Binder replacements against bacterial methylenetetrahydrofolate reductase

This site on bacterial methylenetetrahydrofolate reductase, an enzyme of folate metabolism, poses a mixed chemical problem. A helical stretch sets lysines beside aromatic and aliphatic side chains, while nearby loops offer acidic, basic and neutral groups. A binder has to cover the nonpolar surface while finding partners for any polar groups it takes out of water.

Target sequence: MSQEHRLTTFSTALKSKAFVVTSELNPPKGTDLTKLYEVADRLKDYVDAFNLTDSHNARMSVAPMAVAHMLHDRGIESIVQVTSRDRNRIALQADLLGAAVLGINNIVVMGGDPPSYGDHPEAKPVFDVYAAMIIEAARALENGTDLTGNALNGTPKFCVGAVVNPGATNITDEIKRMEEKIEAGADFLQTQAIFDPGAFETFVKRTKSLNVPVLAGIIPLKSAKMAAYLNAKVPGIHVPDALIREIDDAVEPDITSATIAARTIKALRGLCQGIHIMPIGRERLVPRILEEAGVGSSPS

Starting minibinder sequence, 77 residues: GAKELYKEIQDKGLDLSEVAFKEWNKALKEGVISERFLQLLYLNPKYIGDPSSAIIDIFAKLEDEDFDKIDQIAKED

Computed backbone of the complex, before any changes:
């Protein structure tokens, strides 16, 4: 049992690599993993791990732990997202143990979109515990007990991430929640999409004493209209006007999209420990983005 | 138009965001973006609170033609 709890390749990369790259993958709605494998095989040489969503957008899909196990058997590193939306603390702790038994030790905790946004709008939300308590649960399990102090037979090891939004409307409150997650034992943080490295640098300076690796979120801009609507309608997303104009003026929007993302990544290299790229159906751009940025597992 | 849709929703005591996501999930199932959904996106001022991956995904998946229709709805309102 003790040898099964060795540090993961991803957790080692967080400590040893100059810049870590992860990419989001959505488990399918169903059991046919063919398309997921096609994307994973295309991108696996570019990333340090795949970040597997947990019923993304509150749309029911196959459990990310099961997909993580299938990828693990193919030699592909993954991180399992763990939402508080659908499970109480009993189910969450059981799933953390289940993941460890399956050889899956990288997790990221988050709230998740409410069920009313998804394909089962009548489902009752759970939200029994939130990110900091899920992190506490992971650490208690590592130390041989559950959340109520009951002893375990065999203990897991986890690399535990959480989420933070540098663009949050109430940034003081967001930093306080970030501090709580770090105090609970988070090993790293992932951010919401970053489009303004200067604003991100200000966030880093305010939080640098917390000394926890940060993976900056990256979303490729598809169009000026997409960028403008994200900027107007989504709290915590801020797209500078110069970027909106740049993509608006593009002769080849996909090339300009990749160039903008790559330039952002280059600017982030001195500010954080890596990126979490969220392609949202445009996975074909990821190799170009990473090659142009000069980052990833297969830099050329 | 959009004003009539807003009144209908308010008279029924429904939440604009929940109605919008119901139409979005219908559009995903049917493969067709409806004018009703685009009207609902126009009517929602902001998605306040948690950073929502669902609304980010919507805006990443819409095409410029869909956004142009939202702009036209705004002009006619």
């Amino acid at each position: 049992m003790s040898q099964e709890h060795r540090l993961t390749t991803f957790s080692t990369a967080l400590k040893s690599k100059a810049f870590v790259v992860t990419s989001e993958l959505n488990p399918p709605k169903g059991t046919d993993l063919t398309k997921l494998y096609e994307v994973a095989d295309r991108l696996k040489d570019y990333v340090d791990a795949f970040n597997l969503t947990d019923s993304h957008n509150a749309r029911m899909s196959v459990a990310p732990m099961a997909v993580a196990h299938m990828l693990h058997d193919r030699g592909i590193e993954s991180i399992v997202q763990v939402t508080s939306r659908d499970r109480n603390r009993i189910a969450l702790q059981a799933d953390l143990l289940g993941a460890a038994v399956l050889g899956i030790n990288n997790i990221v905790v988050m709230g998740g979109d409410p069920p009313s946004y998804g394909d089962h709008p009548e489902a009752k939300p759970v939200f029994d515990v939130y990110a900091a308590m899920i992190i506490e649960a992971a650490r208690a399990l590592e130390n041989g007990t559950d959340l109520t102090g009951n002893a375990l037979n065999g203990t897991p090891k986890f690399c535990v991430g959480a989420v933070v939004n540098p663009g949050a409307t109430n940034i003081t409150d967001e930093i306080k929640r970030m501090e709580e997650k770090i105090e609970a034992g988070a090993d790293f943080l992932q951010t919401q999409a970053i489009f303004d490295p200067g604003a991100f640098e200000t966030f880093v300076k305010r939080t640098k004493s917390l000394n926890v690796p940060v993976l900056a979120g990256i979303i490729p801009l598809k169009s000026a209209k997409m960028a403008a609507y994200l900027n107007a309608k989504v709290p915590g997303i801020h797209v500078p006007d110069a970027l909106i104009r740049e993509i608006d003026d593009a002769v080849e929007p996909d090339i300009t999209s990749a160039t903008i993302a790559a330039r952002t990544i280059k600017a982030l290299r001195g500010l954080c420990q890596g990126i979490h790229i969220m392609p949202i159906g445009r996975e074909r751009l990821v190799p170009r983005i990473l090659e142009e940025a000069g980052v990833g597992s297969s830099p050329s | 138009g959009a004003k009539e849709l807003y009144k209908e929703i308010q008279d029924k005591g429904l939440d604009l965001s929940e109605v919008a996501f119901k139409e979005w999930n219908k559009a995903l199932k049917e493969g067709v973006i409806s004018e009703r959904f685009l009207q609902l996106l126009y009517l929602n001022p902001k998605y306040i609170g948690d950073p929502s991956s669902a609304i980010i995904d919507i805006f990443a998946k819409l095409e410029d033609e869909d956004f142009d229709k939202i702009d036209q709805i705004a002009k006619e309102d």

All structures and binding outcomes here are computed predictions, not assay measurements. Each round makes replacements in the template, the best binder so far.

1. What does phenylalanine in place of Leu62 do to the starting binder? Result: Computed binding goes down sharply, and the template stands. In a binder loop, Leu62 hydrogen-bonds through its backbone to target Lys222, which phenylalanine only grazes. The binder's Asn25 also loses hydrogen bonds to target Arg59 and Tyr117, suggesting a disturbance that spreads beyond the loop.

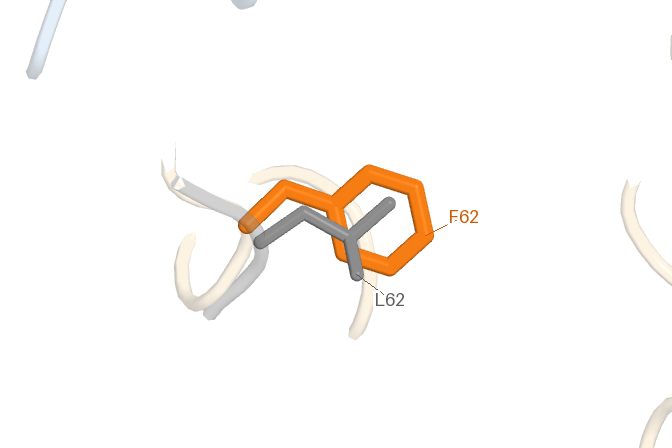
Phenylalanine in place of Leu62, with the old side chain gray and the new one orange; target residues, blue in close-ups, are too distant to appear here. Dashes in these pictures mark polar contacts in a single prediction; the description keeps to bonds found in a majority of the models.

2. How does glutamate in place of Phe21 fare? Result: It is predicted to bind much worse and is dropped. Phe21, in the binder's second helix, rests against target Tyr117, whereas glutamate lies against target Ser116. The binder's Trp24 picks up contact with that tyrosine, but Asn25 loses hydrogen bonds. A carboxylate is probably a poor substitute for a ring beside this aromatic surface.

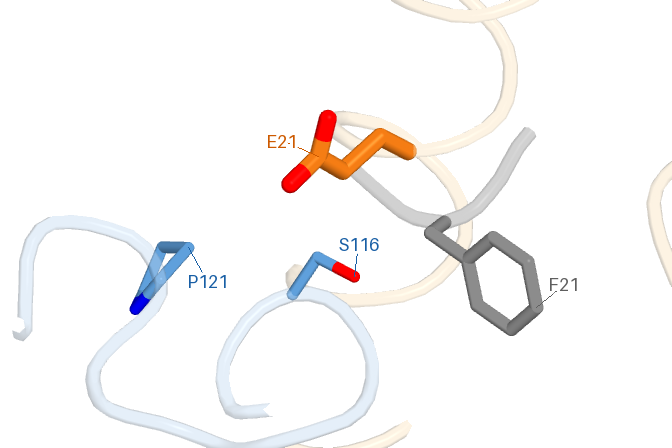
Glutamate in place of Phe21, with the old binder overlaid on the new pose, near target Ser116 and Pro121.

3. What follows from tyrosine in place of each of Pro45, Ala54 and Ile70, with threonine in place of Pro51? Result: The set is computed to be strongly unfavorable and is discarded. The binder's Tyr45 meets target Lys233 and its Tyr70 stays against target Tyr229, but loop position 51 leaves target Asn165. In the fourth helix, position 54 trades backbone hydrogen bonds to target Asn57 and Asp113 for packing against Asn57 and Tyr117. Crowding there is plausible, though no replacement is tested alone.

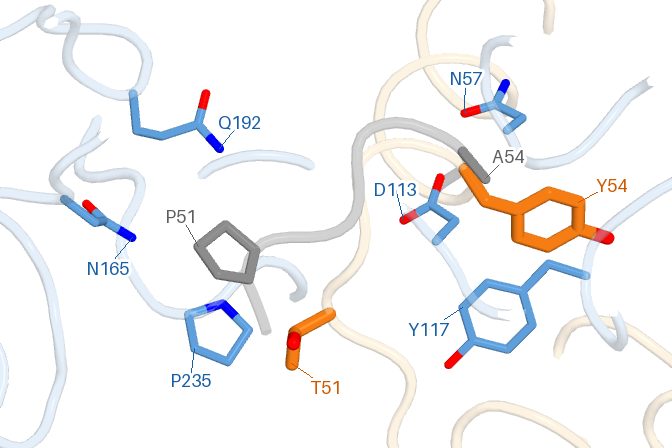
Tyrosine in place of Ala54 and threonine in place of Pro51, with target residues including Asn57, Asp113, Tyr117 and Asn165.

4. What happens with phenylalanine in place of Ser53? Result: Computed binding goes up, and this design becomes the template. Serine, in the fourth helix, hydrogen-bonds to target Asn57 and Asp113. Phenylalanine instead lies against target His56 and Met278, with a backbone hydrogen bond to Asp113. The binder's Ile48 and Asp50 also gain contacts, so added burial and local rearrangement may outweigh the lost polar bonds.

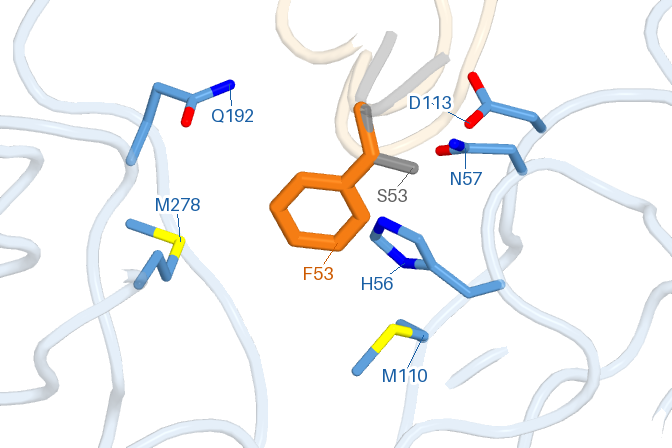
Phenylalanine in place of Ser53, with target residues including His56, Asn57, Asp113 and Met278.

5. What is the effect of leucine in place of Pro45? Result: The variant is predicted to bind better and is carried forward. Proline, in the third helix, has no lasting target contact in this template, while leucine reaches target Tyr229 and Lys233. Its branched hydrocarbon probably suits the ring and the lysine's nonpolar stem. The binder's Asp50 also engages target Tyr117 as Ile48 lets go.

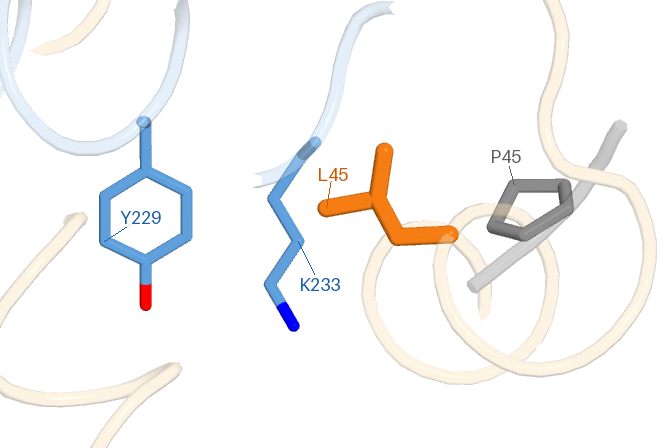
Leucine in place of Pro45, beside target Tyr229 and Lys233.

6. How does aspartate in place of Glu63 compare? Result: Computed binding is essentially unchanged, so glutamate stays. This loop residue forms a salt bridge with target Lys222, which the shorter aspartate scarcely reaches. The bridge apparently contributes little, perhaps because water competes for both charges.

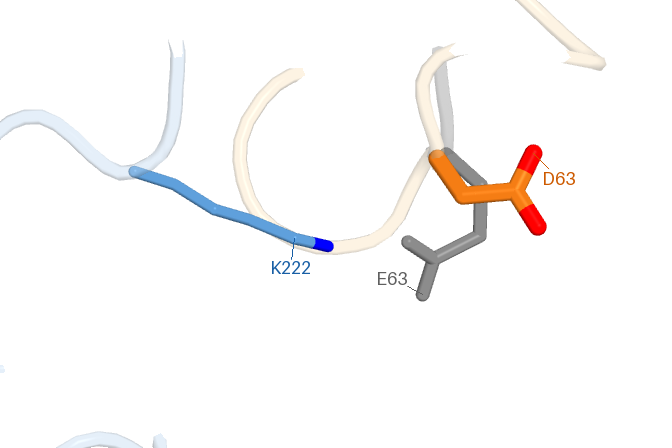
Aspartate in place of Glu63, beside target Lys222.

7. What comes of lysine in place of Val32, histidine in place of Asn44, serine in place of Phe53 and leucine in place of Ile70? Result: The combination is superior by the score and becomes the template. The binder's Lys32 makes no stable contact, His44 brushes target Tyr117, and Leu70 covers target Tyr229 as isoleucine does. In the outgoing template, Phe53 retains only its backbone bond to target Asp113; serine keeps that and restores side-chain hydrogen bonds to target Asn57 and Asp113. These may help, but the gain belongs to the whole set.

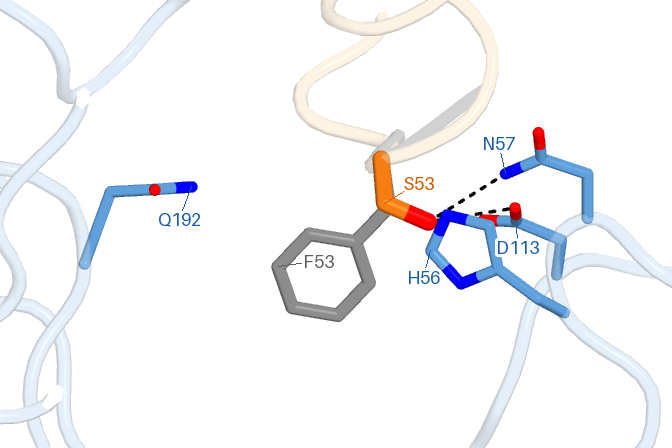
Serine in place of Phe53, among target His56, Asn57, Asp113 and Gln192.

8. What about methionine in place of Phe59, lysine in place of Leu62, glutamine in place of Glu63 and threonine in place of Asp71? Result: Computed binding goes down steeply, and the set is rejected. In the template, Phe59 of the fourth helix sits among target Tyr229, Leu230, Lys233 and Val234, while the acids pair with target Lys222 and Lys225. The variant cannot be placed reliably, so its contacts are unknown. Losing the ring and becoming more positive near lysines could both hurt.

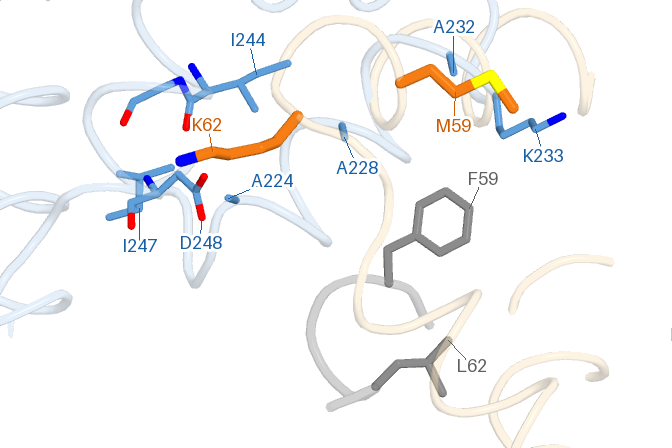
Methionine in place of Phe59 and lysine in place of Leu62, overlaid on the earlier pose, with target residues including Ala224, Ala228, Ala232 and Lys233.

9. What does asparagine in place of Asp71 change? Result: It is predicted to bind about equally well, and the template is retained. Aspartate, in the fifth helix, forms a salt bridge with target Lys225 and a hydrogen bond with target Tyr229. The neutral amide keeps only the hydrogen bond. The charge may be dispensable because the binder's Asp68 also pairs with that lysine.

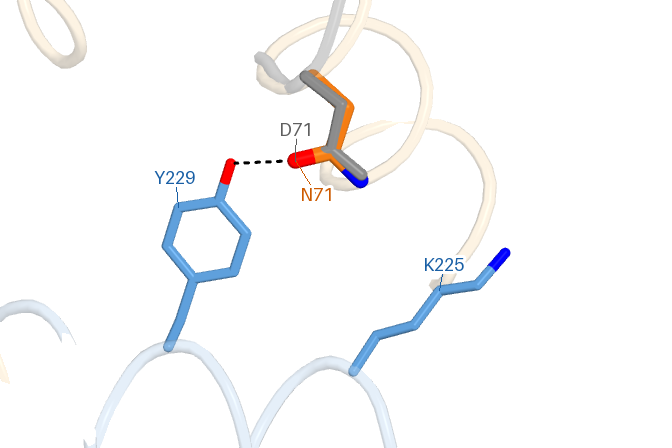
Asparagine in place of Asp71, beside target Lys225 and Tyr229.

10. How does tyrosine in place of Leu62 fare? Result: It is far inferior by the score, so leucine remains. The backbone hydrogen bond to target Lys222 survives, although the binder's Ser53 loses its backbone bond to target Asp113. The contacts do not explain so large a drop. Together with round 1, it suggests that this loop accommodates aromatic rings poorly.

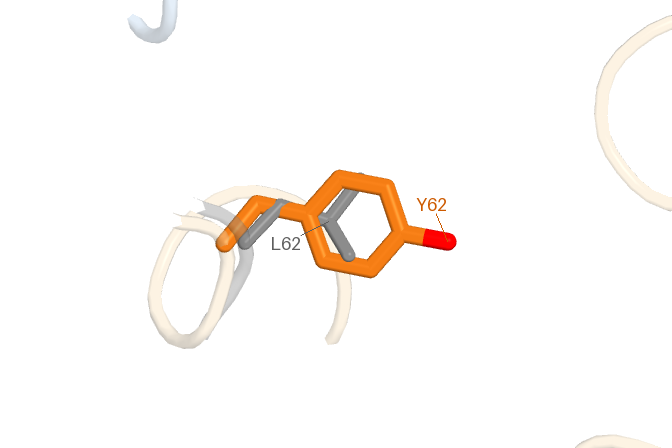
Tyrosine in place of Leu62, with no target residue near enough to show.

11. What follows from alanine in place of Phe21, glutamine in place of Asp57, and methionine in place of both His44 and Glu63? Result: The design is predicted to bind much worse and is set aside. In the template, Phe21 and, faintly, His44 touch target Tyr117, and Glu63 pairs with target Lys222. The binder's Asp57, in the fourth helix, hydrogen-bonds to target His56 and lies against target Asn57 and Ile280. No trustworthy arrangement emerges for the variant, and the loss cannot be traced to one replacement.

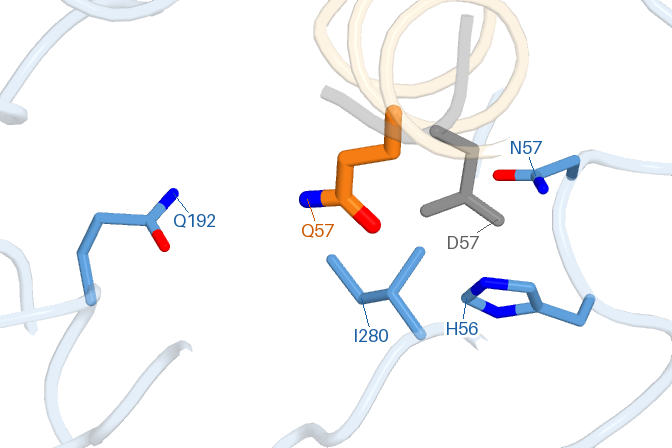
Glutamine in place of Asp57, with target His56, Asn57, Gln192 and Ile280.

12. What is the effect of alanine in place of Gly49? Result: The replacement is computed to be roughly neutral and is not adopted. Either loop residue only skims target Pro235, so the added methyl group seems neither to clash nor to bury useful surface.

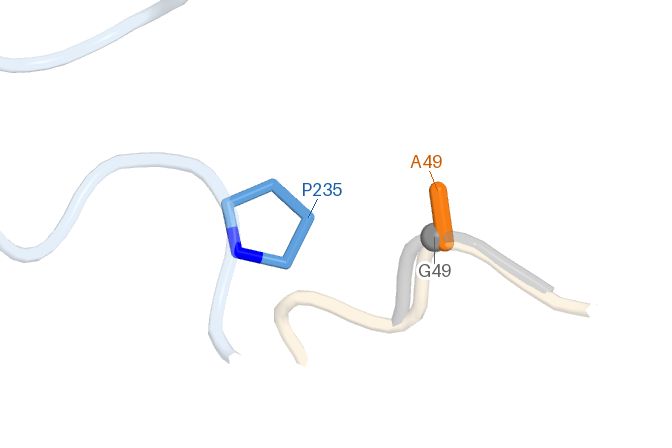
Alanine in place of Gly49, near target Pro235.

13. What happens with aspartate in place of Glu18? Result: Computed binding holds about level, and the template stands. Glutamate, in the second helix, rests against target Ser116, while the shorter acid hydrogen-bonds to it. The new bond may be worth little more than the bonds to water that it replaces.

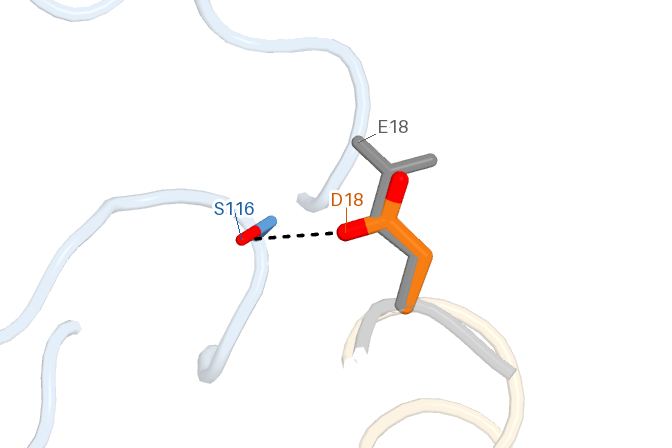
Aspartate in place of Glu18, beside target Ser116.

14. How does tryptophan in place of Asp50 compare? Result: It is computed to be highly unfavorable, and aspartate stays. This loop aspartate both touches and hydrogen-bonds to target Tyr117. Tryptophan gives that up for glancing contact with target Pro235, and the binder's Asn25 and Ser53 lose hydrogen bonds too. The bulky indole appears to unsettle a polar network that a small acid fits.

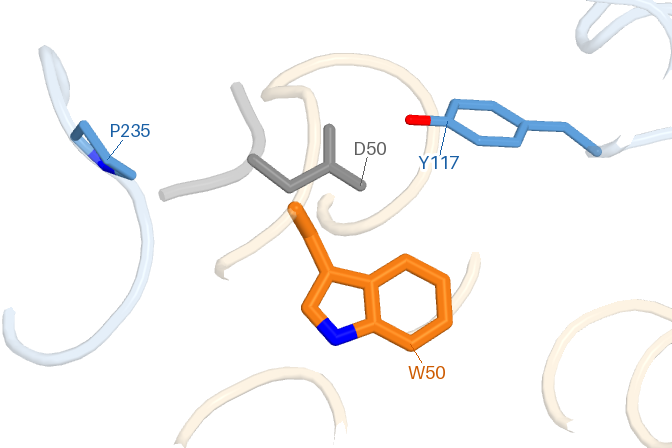
Tryptophan in place of Asp50, with target Tyr117 and Pro235.

15. What comes of leucine in place of both Phe21 and Phe59, aspartate in place of Leu45 and tryptophan in place of Pro51? Result: Computed binding goes down a long way, and none is kept. The binder's Leu21 still meets target Tyr117, and Asp45 gains a salt bridge to target Lys233. Trp51, like proline, makes only marginal contact, while neighboring Asp50 loses its side-chain hold on target Tyr117. The binder's Leu59 retains target Tyr229 and Leu230 but misses Lys233 and Val234. Thinner nonpolar coverage may contribute, though the effects cannot be separated.

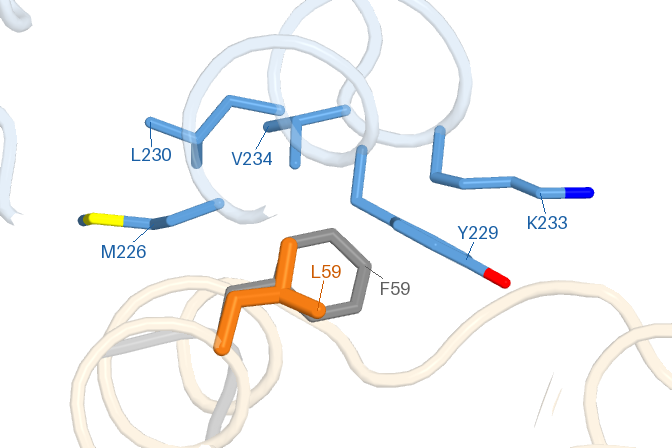
Leucine in place of Phe59, among target Met226, Tyr229, Leu230, Lys233 and Val234.

16. What about asparagine in place of Phe21, tyrosine in place of both Phe59 and Leu62, and phenylalanine in place of Leu70? Result: The variant is far inferior by the score, leaving the template intact. The original residues contact target Tyr117, Lys222 and the patch around Tyr229, but the new pose is too uncertain to interpret. Tyrosine at binder position 62 is already unfavorable alone, so the other replacements cannot be judged individually.

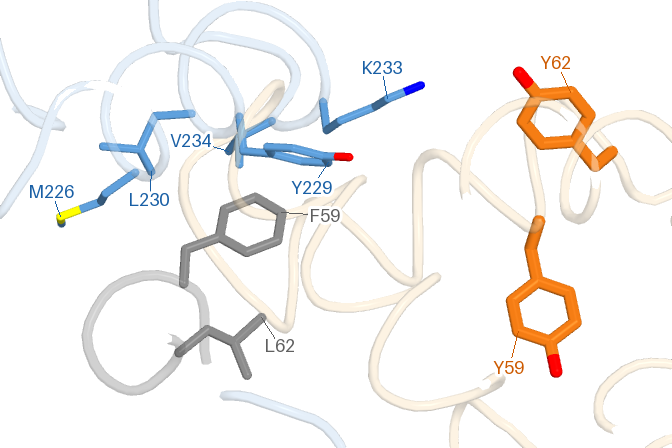
Tyrosine in place of both Phe59 and Leu62, overlaid on the earlier pose, with target Met226, Tyr229, Leu230, Lys233 and Val234.

The best design overall is the template from round 7, which has a confidently modelled interface and is predicted to bind far better than the start. It carries Lys32, His44, Leu45 and Leu70, with position 53 back at serine.

Final sequence: GAKELYKEIQDKGLDLSEVAFKEWNKALKEGKISERFLQLLYLHLKYIGDPSSAIIDIFAKLEDEDFDKLDQIAKED

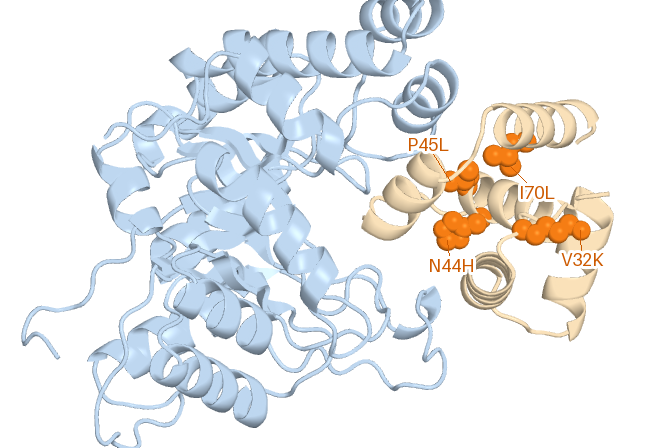
The final complex, with the target pale blue, the binder pale orange and side chains that differ from the start as orange spheres.

Against the target's helical patch around Tyr229 and Lys233, the predictions favor nonpolar binder side chains: Leu45, Ile56, Phe59, Phe67 and Leu70, of which only Leu45 is tested alone. At target Tyr117, they favor the binder's aromatic Phe21 and small, acidic Asp50, supported by hydrogen bonds from Asn25. The binder's Ser53, Ala54 and Asp57 meet target His56, Asn57 and Asp113 with compact side chains and hydrogen bonds, although phenylalanine at position 53 is favorable in an earlier template.

Binder acids complement target Lys222 and Lys225, yet the salt bridge from either Glu63 or Asp71 can go at little computed cost. The predictions argue against aromatic rings at binder position 62, glutamate at 21 and tryptophan at 50, and every combination tried that removes Phe21 or Phe59 is predicted to bind much worse.